# Nanobody recognition of a bacterial RyR domain-containing protein

The target is a bacterial RyR domain-containing protein, possibly a single domain of it.

Target sequence: MAGNSLYEGIPNELLQCVEELAKHVHDMWAEEKKRQGWSYGLHRDDTKKTSPCLIPYEDLPDYEKDYDRVTAVETIKFLINNGYTITKK

Starting nanobody, numbered sequentially rather than by an antibody scheme: DVQLVESGGGLVQPGGSLRLSCAASESDIIGYAMAWYRQGPGEQRELVAVITRPGIQLYADSVKGRFTISRDNAKNMVYLLMSNLRPEDTAVYYCNRGRAGPWGQGTQVTVSS

Co-folded model of the target and the binder:
């Protein structure tokens, strides 16, 4: 996993949550793209509205997952930096 | 689809600075995260920095405190300001737009003593 500093500042107990949240970020992006008329295609084509990323998160190349991981990390850090405590019930 | 052209690379002495630019065309970058990656000889491509759509910045540990990523959505540009450069920063630097955006041709940065 490139750039381990991406997880700097994330409590160890939340590290699993980062990957789950990254998957959720991807899934929500994919749902919105499908609502806009996008479908899977081997190549991104904005005219035909195809994307090779309309696949399960687990099948994405690491550099695509990295964008989702960044979003997840910063979301968690935003909450912590604004005084919230995150606990799993 | 979007086209990305990186520029601003060059030969620089250790401790020096460079500013890389990534010019996007054919499509805007407003709705996308943008990133810089780099690849040294015989190495795998490594994430350097990301700037998200709202402007949140994240950095690889190896460059934190020395590099700054920024974006100018109105000009369709992304930048990487590199300071206190080290020989280990020698690589081809690539700009990329997330969600299966294309890779640019890259710009070579060489830091030599």
């Amino acid at each position: 996993m490139a750039g381990n500093s991406l997880y700097e500042g994330i409590p160890n107990e939340l590290l699993q949550c980062v990957e789950e949240l990254a998957k959720h970020v991807h899934d929500m992006w994919a749902e919105e793209k499908k609502r806009q008329g996008w479908s899977y295609g081997l190549h991104r084509d904005d005219t035909k509205k195809t994307s090779p990323c309309l696949i399960p998160y687990e099948d994405l190349p690491d550099y695509e997952k990295d964008y989702d991981r960044v979003t997840a990390v910063e979301t968690i850090k935003f909450l912590i930096n604004n005084g919230y405590t995150i606990t799993k019930k | 689809d979007v086209q990305l052209v990186e520029s601003g690379g060059g030969l620089v002495q250790p401790g020096g600075s460079l500013r890389l630019s990534c010019a996007a065309s054919e499509s805007d970058i407003i709705g996308y995260a943008m990133a810089w990656y780099r690849q040294g000889p015989g190495e795998q491509r490594e994430l350097v920095a990301v700037i998200t759509r709202p402007g949140i910045q994240l950095y690889a540990d190896s460059v934190k405190g020395r590099f700054t990523i920024s974006r100018d959505n109105a000009k369709n540009m992304v930048y990487l300001l590199m300071s206190n450069l080290r020989p280990e920063d020698t690589a081809v630097y690539y700009c990329n737009r997330g969600r299966a955006g294309p890779w640019g041709q890259g710009t070579q940065v060489t830091v030599s003593s």

All structures and binding changes here are computed predictions, not measurements.

## Round 1: Leu58Tyr and Arg97Glu

With Leu58Tyr in CDR2 and Arg97Glu in CDR3, predicted affinity rises sharply. The starting nanobody has no reliably modelled binding mode, whereas this variant does. Tyr58 rests against target Leu6 and Val70 and hydrogen-bonds to target Ser5 and the Leu6 backbone. Glu97 forms a salt bridge with target Arg44, which an arginine might repel. Either change could be responsible, and both enter the new parent, the design on which further changes are made.

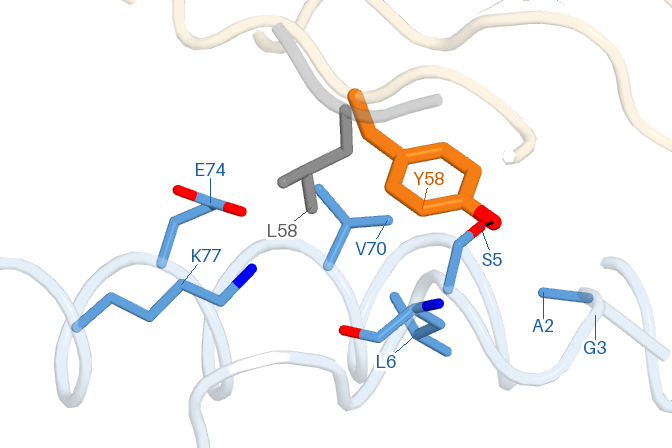
Leu58Tyr near target Ser5, Leu6 and Val70, with the old side chain gray, the new one orange and target residues blue. Only one of the repeated predictions is pictured each time, with dashes for its possible hydrogen bonds; the text follows the consensus of the predictions, so the two can differ.

## Round 2: Tyr58Glu

Tyr58Glu weakens the modelled interaction. Glutamate still touches target Leu6 but gives up the hydrogen bonds and the contact with target Val70. A charged group is probably a poor substitute for a ring on this nonpolar patch. Tyr58 stays.

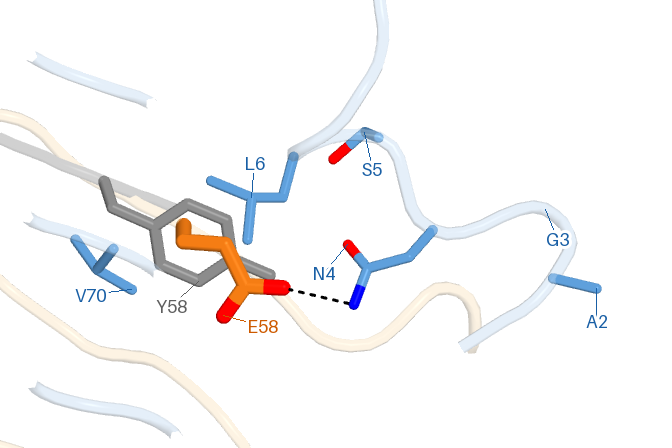
Tyr58Glu beside target Ser5, Leu6 and Val70.

## Round 3: Tyr32Gly and Tyr58Gln

Combining Tyr32Gly in CDR1 with Tyr58Gln is predicted to be strongly deleterious. Tyr32 lies against target Arg44 and hydrogen-bonds to it, while glycine makes no lasting contact. Gln58 keeps the packing on target Leu6 and Val70 and trades tyrosine's hydrogen bonds for one to target Glu74. Losing either ring could explain the decline, and neither change is kept.

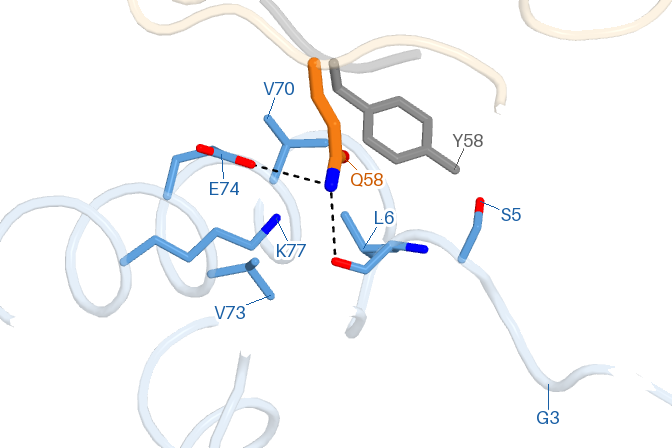
Tyr58Gln with target Leu6, Val70 and Glu74.

## Round 4: Arg99Tyr

Predicted affinity falls with Arg99Tyr in CDR3. Both residues lean on target Trp29 and use their backbone to hydrogen-bond to target Arg44 and Glu64. However, the salt bridge with target Asp68 becomes a neutral hydrogen bond. The positive charge seems to be worth more than the contact that nanobody Tyr37 gains with target Tyr67. The parent is unchanged.

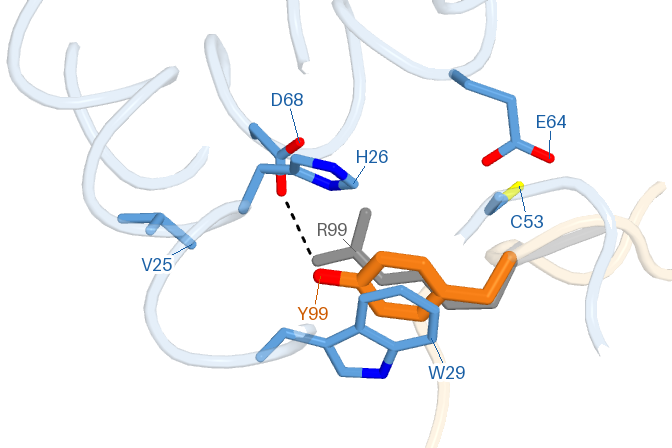
Arg99Tyr among target Trp29, Glu64 and Asp68.

## Round 5: Gly98Lys and Arg99Asn

The CDR3 pair Gly98Lys and Arg99Asn makes the modelled interaction much weaker. No dependable binding mode remains. Asparagine cannot replace the salt bridge to target Asp68, and lysine adds bulk where Gly98 only grazes target Arg44, Glu64 and Tyr67. Their effects cannot be separated, and both are discarded.

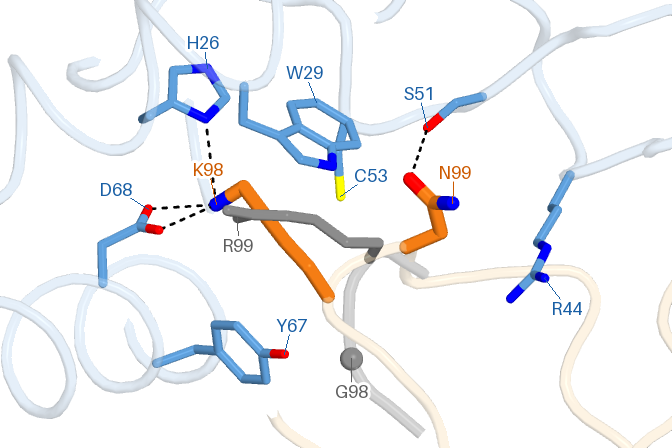
Arg99Asn and Gly98Lys near target Trp29, Arg44, Tyr67 and Asp68.

## Round 6: Gly98Leu

Gly98Leu alone brings a steep fall in predicted affinity. The model again cannot place the nanobody with confidence, so a residue with little direct contact can still matter greatly. Glycine may permit a backbone shape or a close approach that a side chain disturbs. Gly98 is retained.

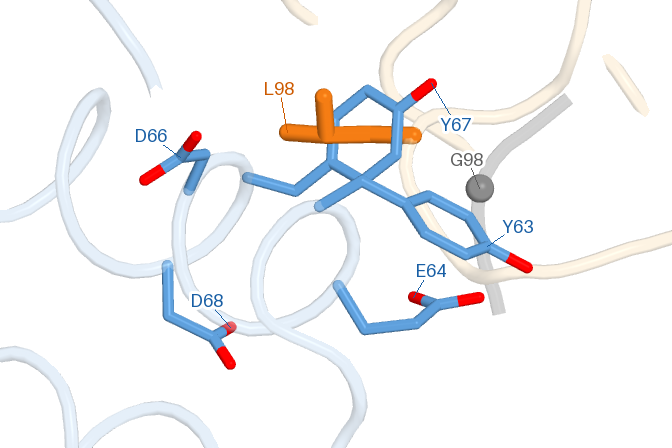
Gly98Leu, overlaid on the parent's pose, near target Glu64, Tyr67 and Asp68.

## Round 7: Tyr58Phe and Glu97Pro

Together, Tyr58Phe and Glu97Pro are predicted to be highly deleterious. The binding mode becomes uncertain. Phenylalanine lacks the hydroxyl for hydrogen bonding near target Ser5, while proline removes the charge paired with target Arg44 and constrains the loop. The result does not isolate the hydroxyl's value, and the parent stands.

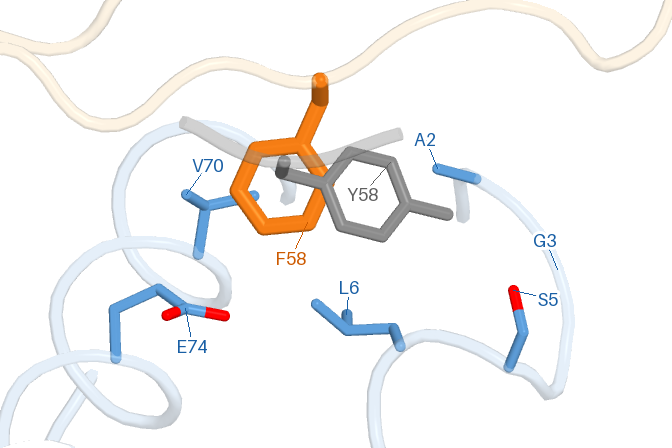
Tyr58Phe near target Ser5, Leu6 and Val70.

## Round 8: Gly98Phe, Arg99Gln and Gly101Arg

Changing CDR3 by Gly98Phe, Arg99Gln and Gly101Arg greatly weakens the modelled interaction. No reliable placement emerges. Bulk at position 98 could suffice, as leucine suggests, but the variant also loses the charge facing target Asp68 and adds an arginine where Gly101 skims target Arg44. None is adopted.

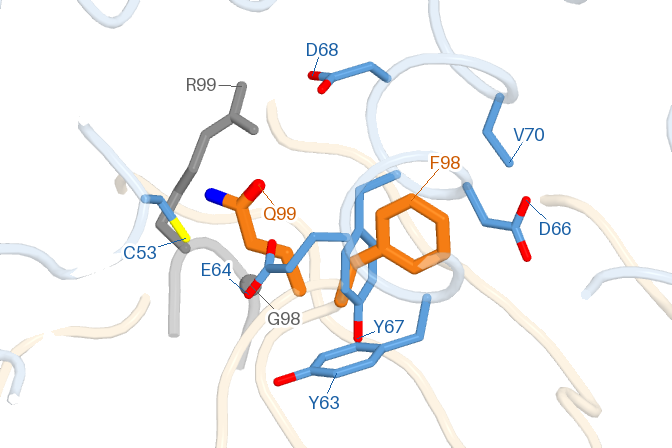
Arg99Gln and Gly98Phe, overlaid on the parent's pose, near target Glu64, Tyr67 and Asp68.

## Round 9: Tyr32Arg and Tyr59Gly

Predicted affinity drops when Tyr32Arg is paired with Tyr59Gly in CDR2. Arg32 replaces tyrosine's packing and hydrogen bond with a positive charge close to target Arg44, a likely source of repulsion. Gly59 gives up only a faint contact with target Ser5, although it may also loosen the backbone. Both tyrosines remain.

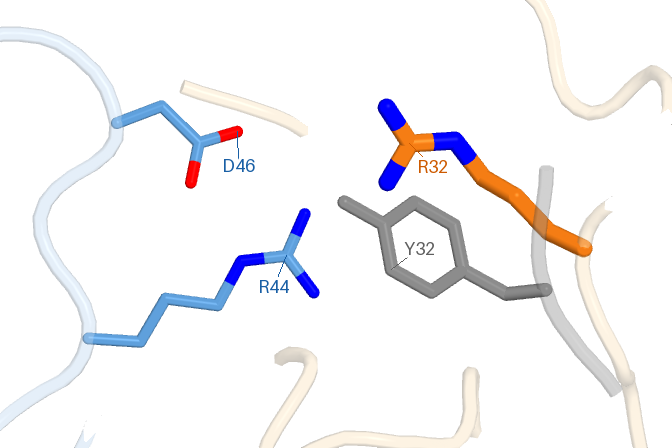
Tyr32Arg near target Arg44 and Asp46.

## Round 10: Arg99Lys

Arg99Lys is predicted to be beneficial. Lysine preserves the salt bridge with target Asp68, the packing on Trp29 and the backbone hydrogen bonds. It adds a hydrogen bond to target His26 and contact with Cys53, while nanobody Tyr32 now hydrogen-bonds to target Lys33. The compact ammonium group may fit this site better than arginine's broad guanidinium. This variant becomes the parent.

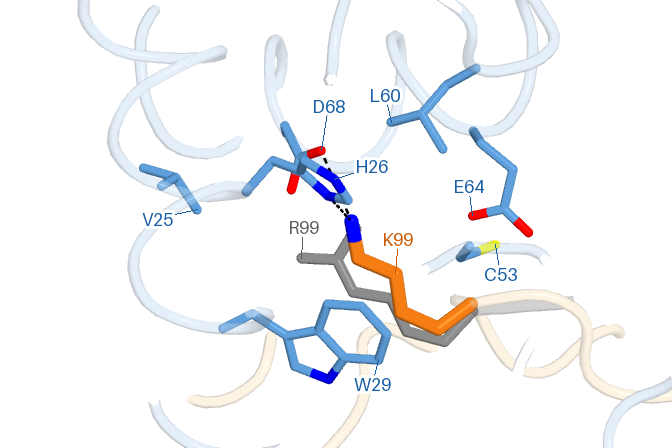
Arg99Lys among target His26, Trp29, Cys53 and Asp68.

## Round 11: Tyr32Phe, Ile56Gly and Lys99Asp

With Tyr32Phe, Ile56Gly in CDR2 and Lys99Asp, the modelled interaction gets far weaker. Phe32 still meets target Arg44 but cannot hydrogen-bond to target Lys33, and Gly56 loses isoleucine's contact with target Glu74. Asp99 hydrogen-bonds to target Ser51 but forfeits the links to His26 and Asp68. Nanobody Asp1 also approaches target Asp46, gaining a hydrogen bond but bringing like charges together. Charge reversal at 99 is a plausible contributor, and the whole set is dropped.

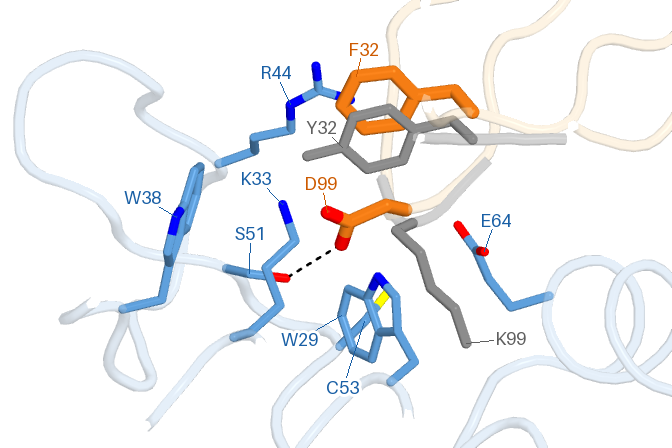
Lys99Asp and Tyr32Phe with target Trp29, Lys33, Arg44 and Ser51.

## Round 12: Ala33Met, Ile56Asn and Gly101Ala

Introducing Ala33Met in CDR1, Ile56Asn and Gly101Ala raises predicted affinity substantially. Where alanine touches only target Tyr67, Met33 extends across Tyr67, Val70 and Thr71, and its backbone hydrogen-bonds to Tyr67. Asn56 keeps the contact with target Glu74 and adds a hydrogen bond that isoleucine's side chain cannot make. Ala101, like glycine, only brushes target Arg44.

The nanobody also shifts. Its framework residues Tyr37 and Arg45 settle against target Tyr63, and its Leu47 against target Asp66. Nanobody Tyr32 loses its contacts with target Lys33 and Arg44, and nanobody Tyr37 its hydrogen bond to target Tyr67. Fuller coverage of the target's helical surface may explain the gain, but no single change can be credited. All three pass into the new parent.

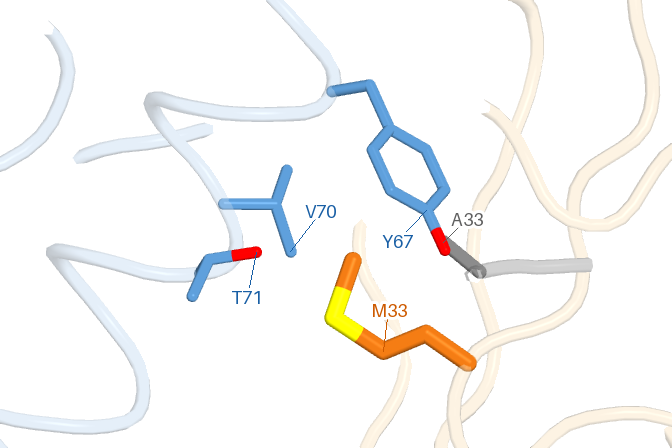
Ala33Met against target Tyr67, Val70 and Thr71.

## Round 13: Tyr58Val

Tyr58Val is predicted to be severely deleterious. In the shifted parent, Tyr58 spans target Leu6, Val70, Val73 and Glu74 and hydrogen-bonds to Glu74. Valine reaches only Leu6, and nanobody Lys99 loses contact with target Tyr67. Nonpolar character apparently counts for little here without reach. Tyrosine is kept.

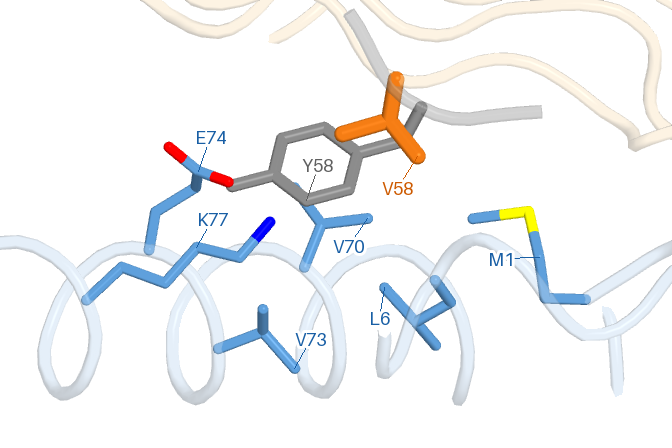
Tyr58Val beside target Leu6, Val70, Val73 and Glu74.

## Round 14: Tyr58Ile

The modelled interaction weakens with Tyr58Ile, though less than with valine. Isoleucine touches target Val70 and Glu74 but misses Leu6, Val73 and the hydrogen bond. Nanobody Met33 and Asn56 also lose their packing on target Thr71 and Glu74, respectively. Tyrosine's broad ring and polar tip appear to suit this mixed surface better, and it stays.

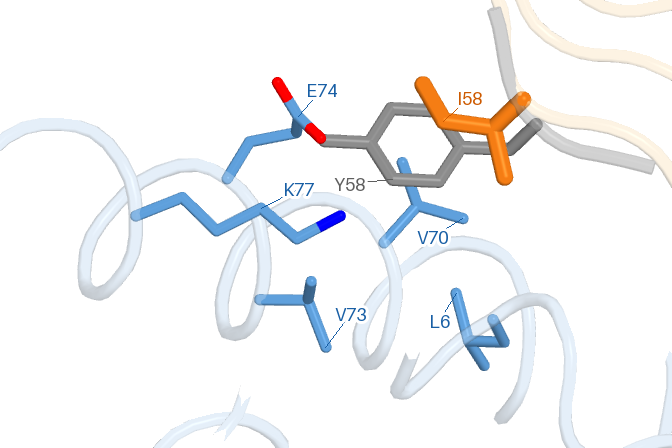
Tyr58Ile beside target Leu6, Val70, Val73 and Glu74.

## Round 15: Tyr59Leu and Gly98Ser

Predicted affinity falls markedly with Tyr59Leu and Gly98Ser. Both positions contact the target only marginally before and after, so local contacts explain little. Elsewhere, nanobody Met33, Ala60 and Lys99 lose their packing on target Thr71, Ala2 and Tyr67, respectively, while the framework gains contacts with target Met1 and Ser5. Even a small side chain at 98 may unsettle the fit, though Leu59 could contribute. Neither is carried forward.

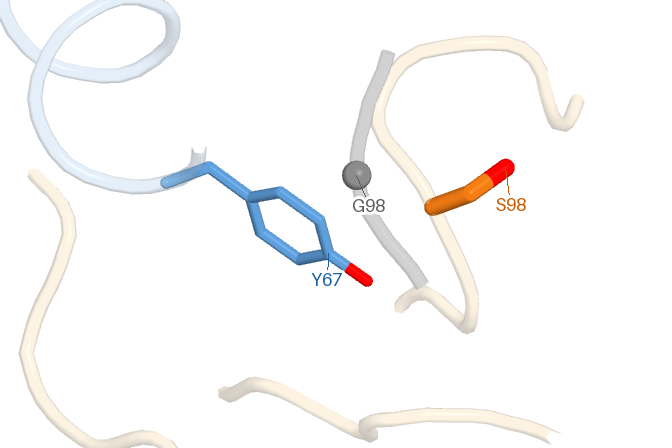
Gly98Ser next to target Tyr67.

## Round 16: Tyr59His, Gly98Ile and Pro102Asp

The combination of Tyr59His, Gly98Ile and Pro102Asp in CDR3 is predicted to be strongly deleterious. His59 remains peripheral, Asp102 touches target Arg44 as proline does, and Ile98 gains packing on target Tyr67. Yet the backbones of nanobody Glu97 and Lys99 lose their hydrogen bonds to target Tyr67 and Glu64, respectively. The added bulk may displace the loop, although it is not tested alone. The parent is retained.

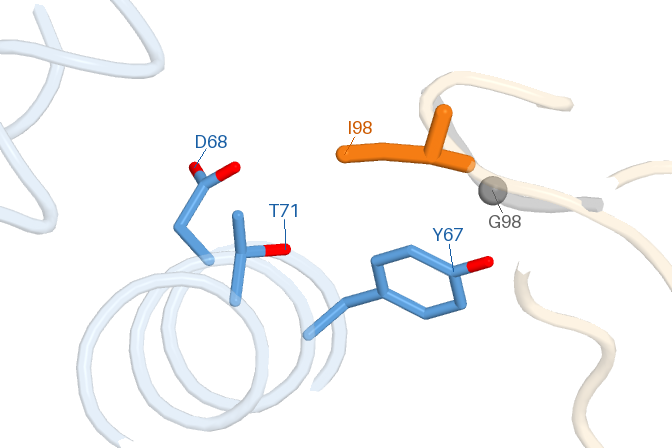
Gly98Ile near target Tyr67, Asp68 and Thr71.

## Round 17: Thr52Glu and Gly98Arg

Thr52Glu in CDR2, together with Gly98Arg, leaves the modelled interaction much weaker. Thr52 rests on target Glu74, whereas glutamate makes no stable contact, perhaps because the acids repel. Nanobody Asn56 also loses hold of Glu74, and Tyr58 of target Val73. Arg98 merely skims target Tyr67. Either change could be costly, and both are set aside.

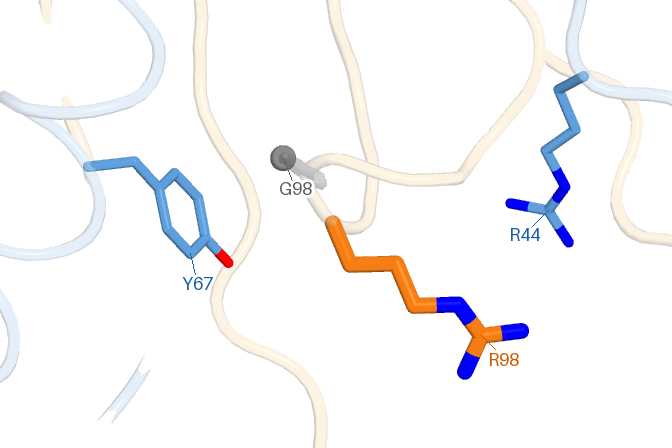
Gly98Arg near target Arg44 and Tyr67.

## Round 18: Glu97Asp and Lys99Asn

With Glu97Asp and Lys99Asn, predicted affinity drops steeply. Asp97 keeps the backbone hydrogen bond to target Tyr67 and forms a salt bridge with target Arg44, which Glu97 no longer makes in this parent. Asn99 contacts Arg44 but abandons target His26, Trp29, Glu64, Tyr67 and Asp68. Losing lysine's network probably outweighs the new salt bridge. The parent stays.

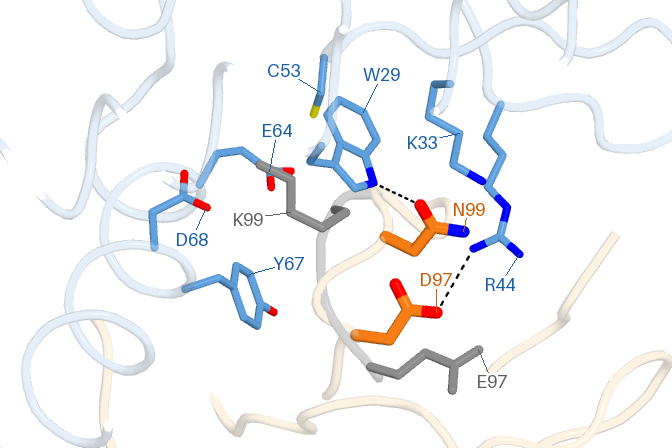
Lys99Asn and Glu97Asp among target Trp29, Arg44, Tyr67 and Asp68.

## The final design

The best design overall comes from round 12 and carries Ala33Met, Ile56Asn, Leu58Tyr, Arg97Glu, Arg99Lys and Gly101Ala. Its interface is confidently modelled, and its predicted binding is far stronger than that of the starting nanobody.

Final sequence: DVQLVESGGGLVQPGGSLRLSCAASESDIIGYMMAWYRQGPGEQRELVAVITRPGNQYYADSVKGRFTISRDNAKNMVYLLMSNLRPEDTAVYYCNEGKAAPWGQGTQVTVSS

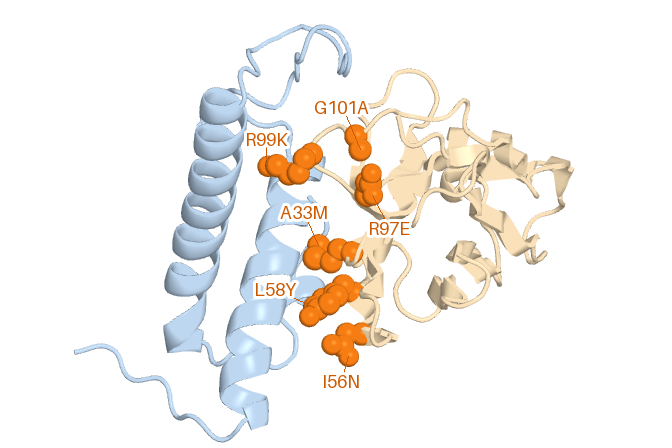
The final complex, with the target pale blue, the nanobody pale orange and side chains that differ from the start as orange spheres.

## What the target wants from a binder

The predictions favor tyrosine at nanobody position 58, covering target Leu6, Val70 and Val73 while hydrogen-bonding to Glu74. At 99 they favor lysine, whose long chain lies against target Trp29 and Tyr67 and whose charge meets Asp68 beside His26. Glycine is preferred at 98, probably to preserve the backbone hydrogen bonds on either side. Single changes support all three preferences.

Evidence from combined changes favors a long nonpolar side chain at 33, across target Tyr67, Val70 and Thr71, and a neutral hydrogen-bond donor at 56, facing target Glu74. Glu97 is also part of a favored pair, although its final contact is through its backbone.

The unchanged framework completes the modelled interface. Nanobody Tyr37, Arg45, Leu47 and Trp103 gather around target Tyr63, nanobody Asp61 hydrogen-bonds to the target's N-terminal segment, and nanobody Lys64 pairs with target Glu8.

The predictions argue against smaller side chains at 58, any of the tested replacements for Gly98, and loss of the positive charge at 99. More tentatively, they discourage placing an acid beside target Glu74 or a positive charge beside target Arg44.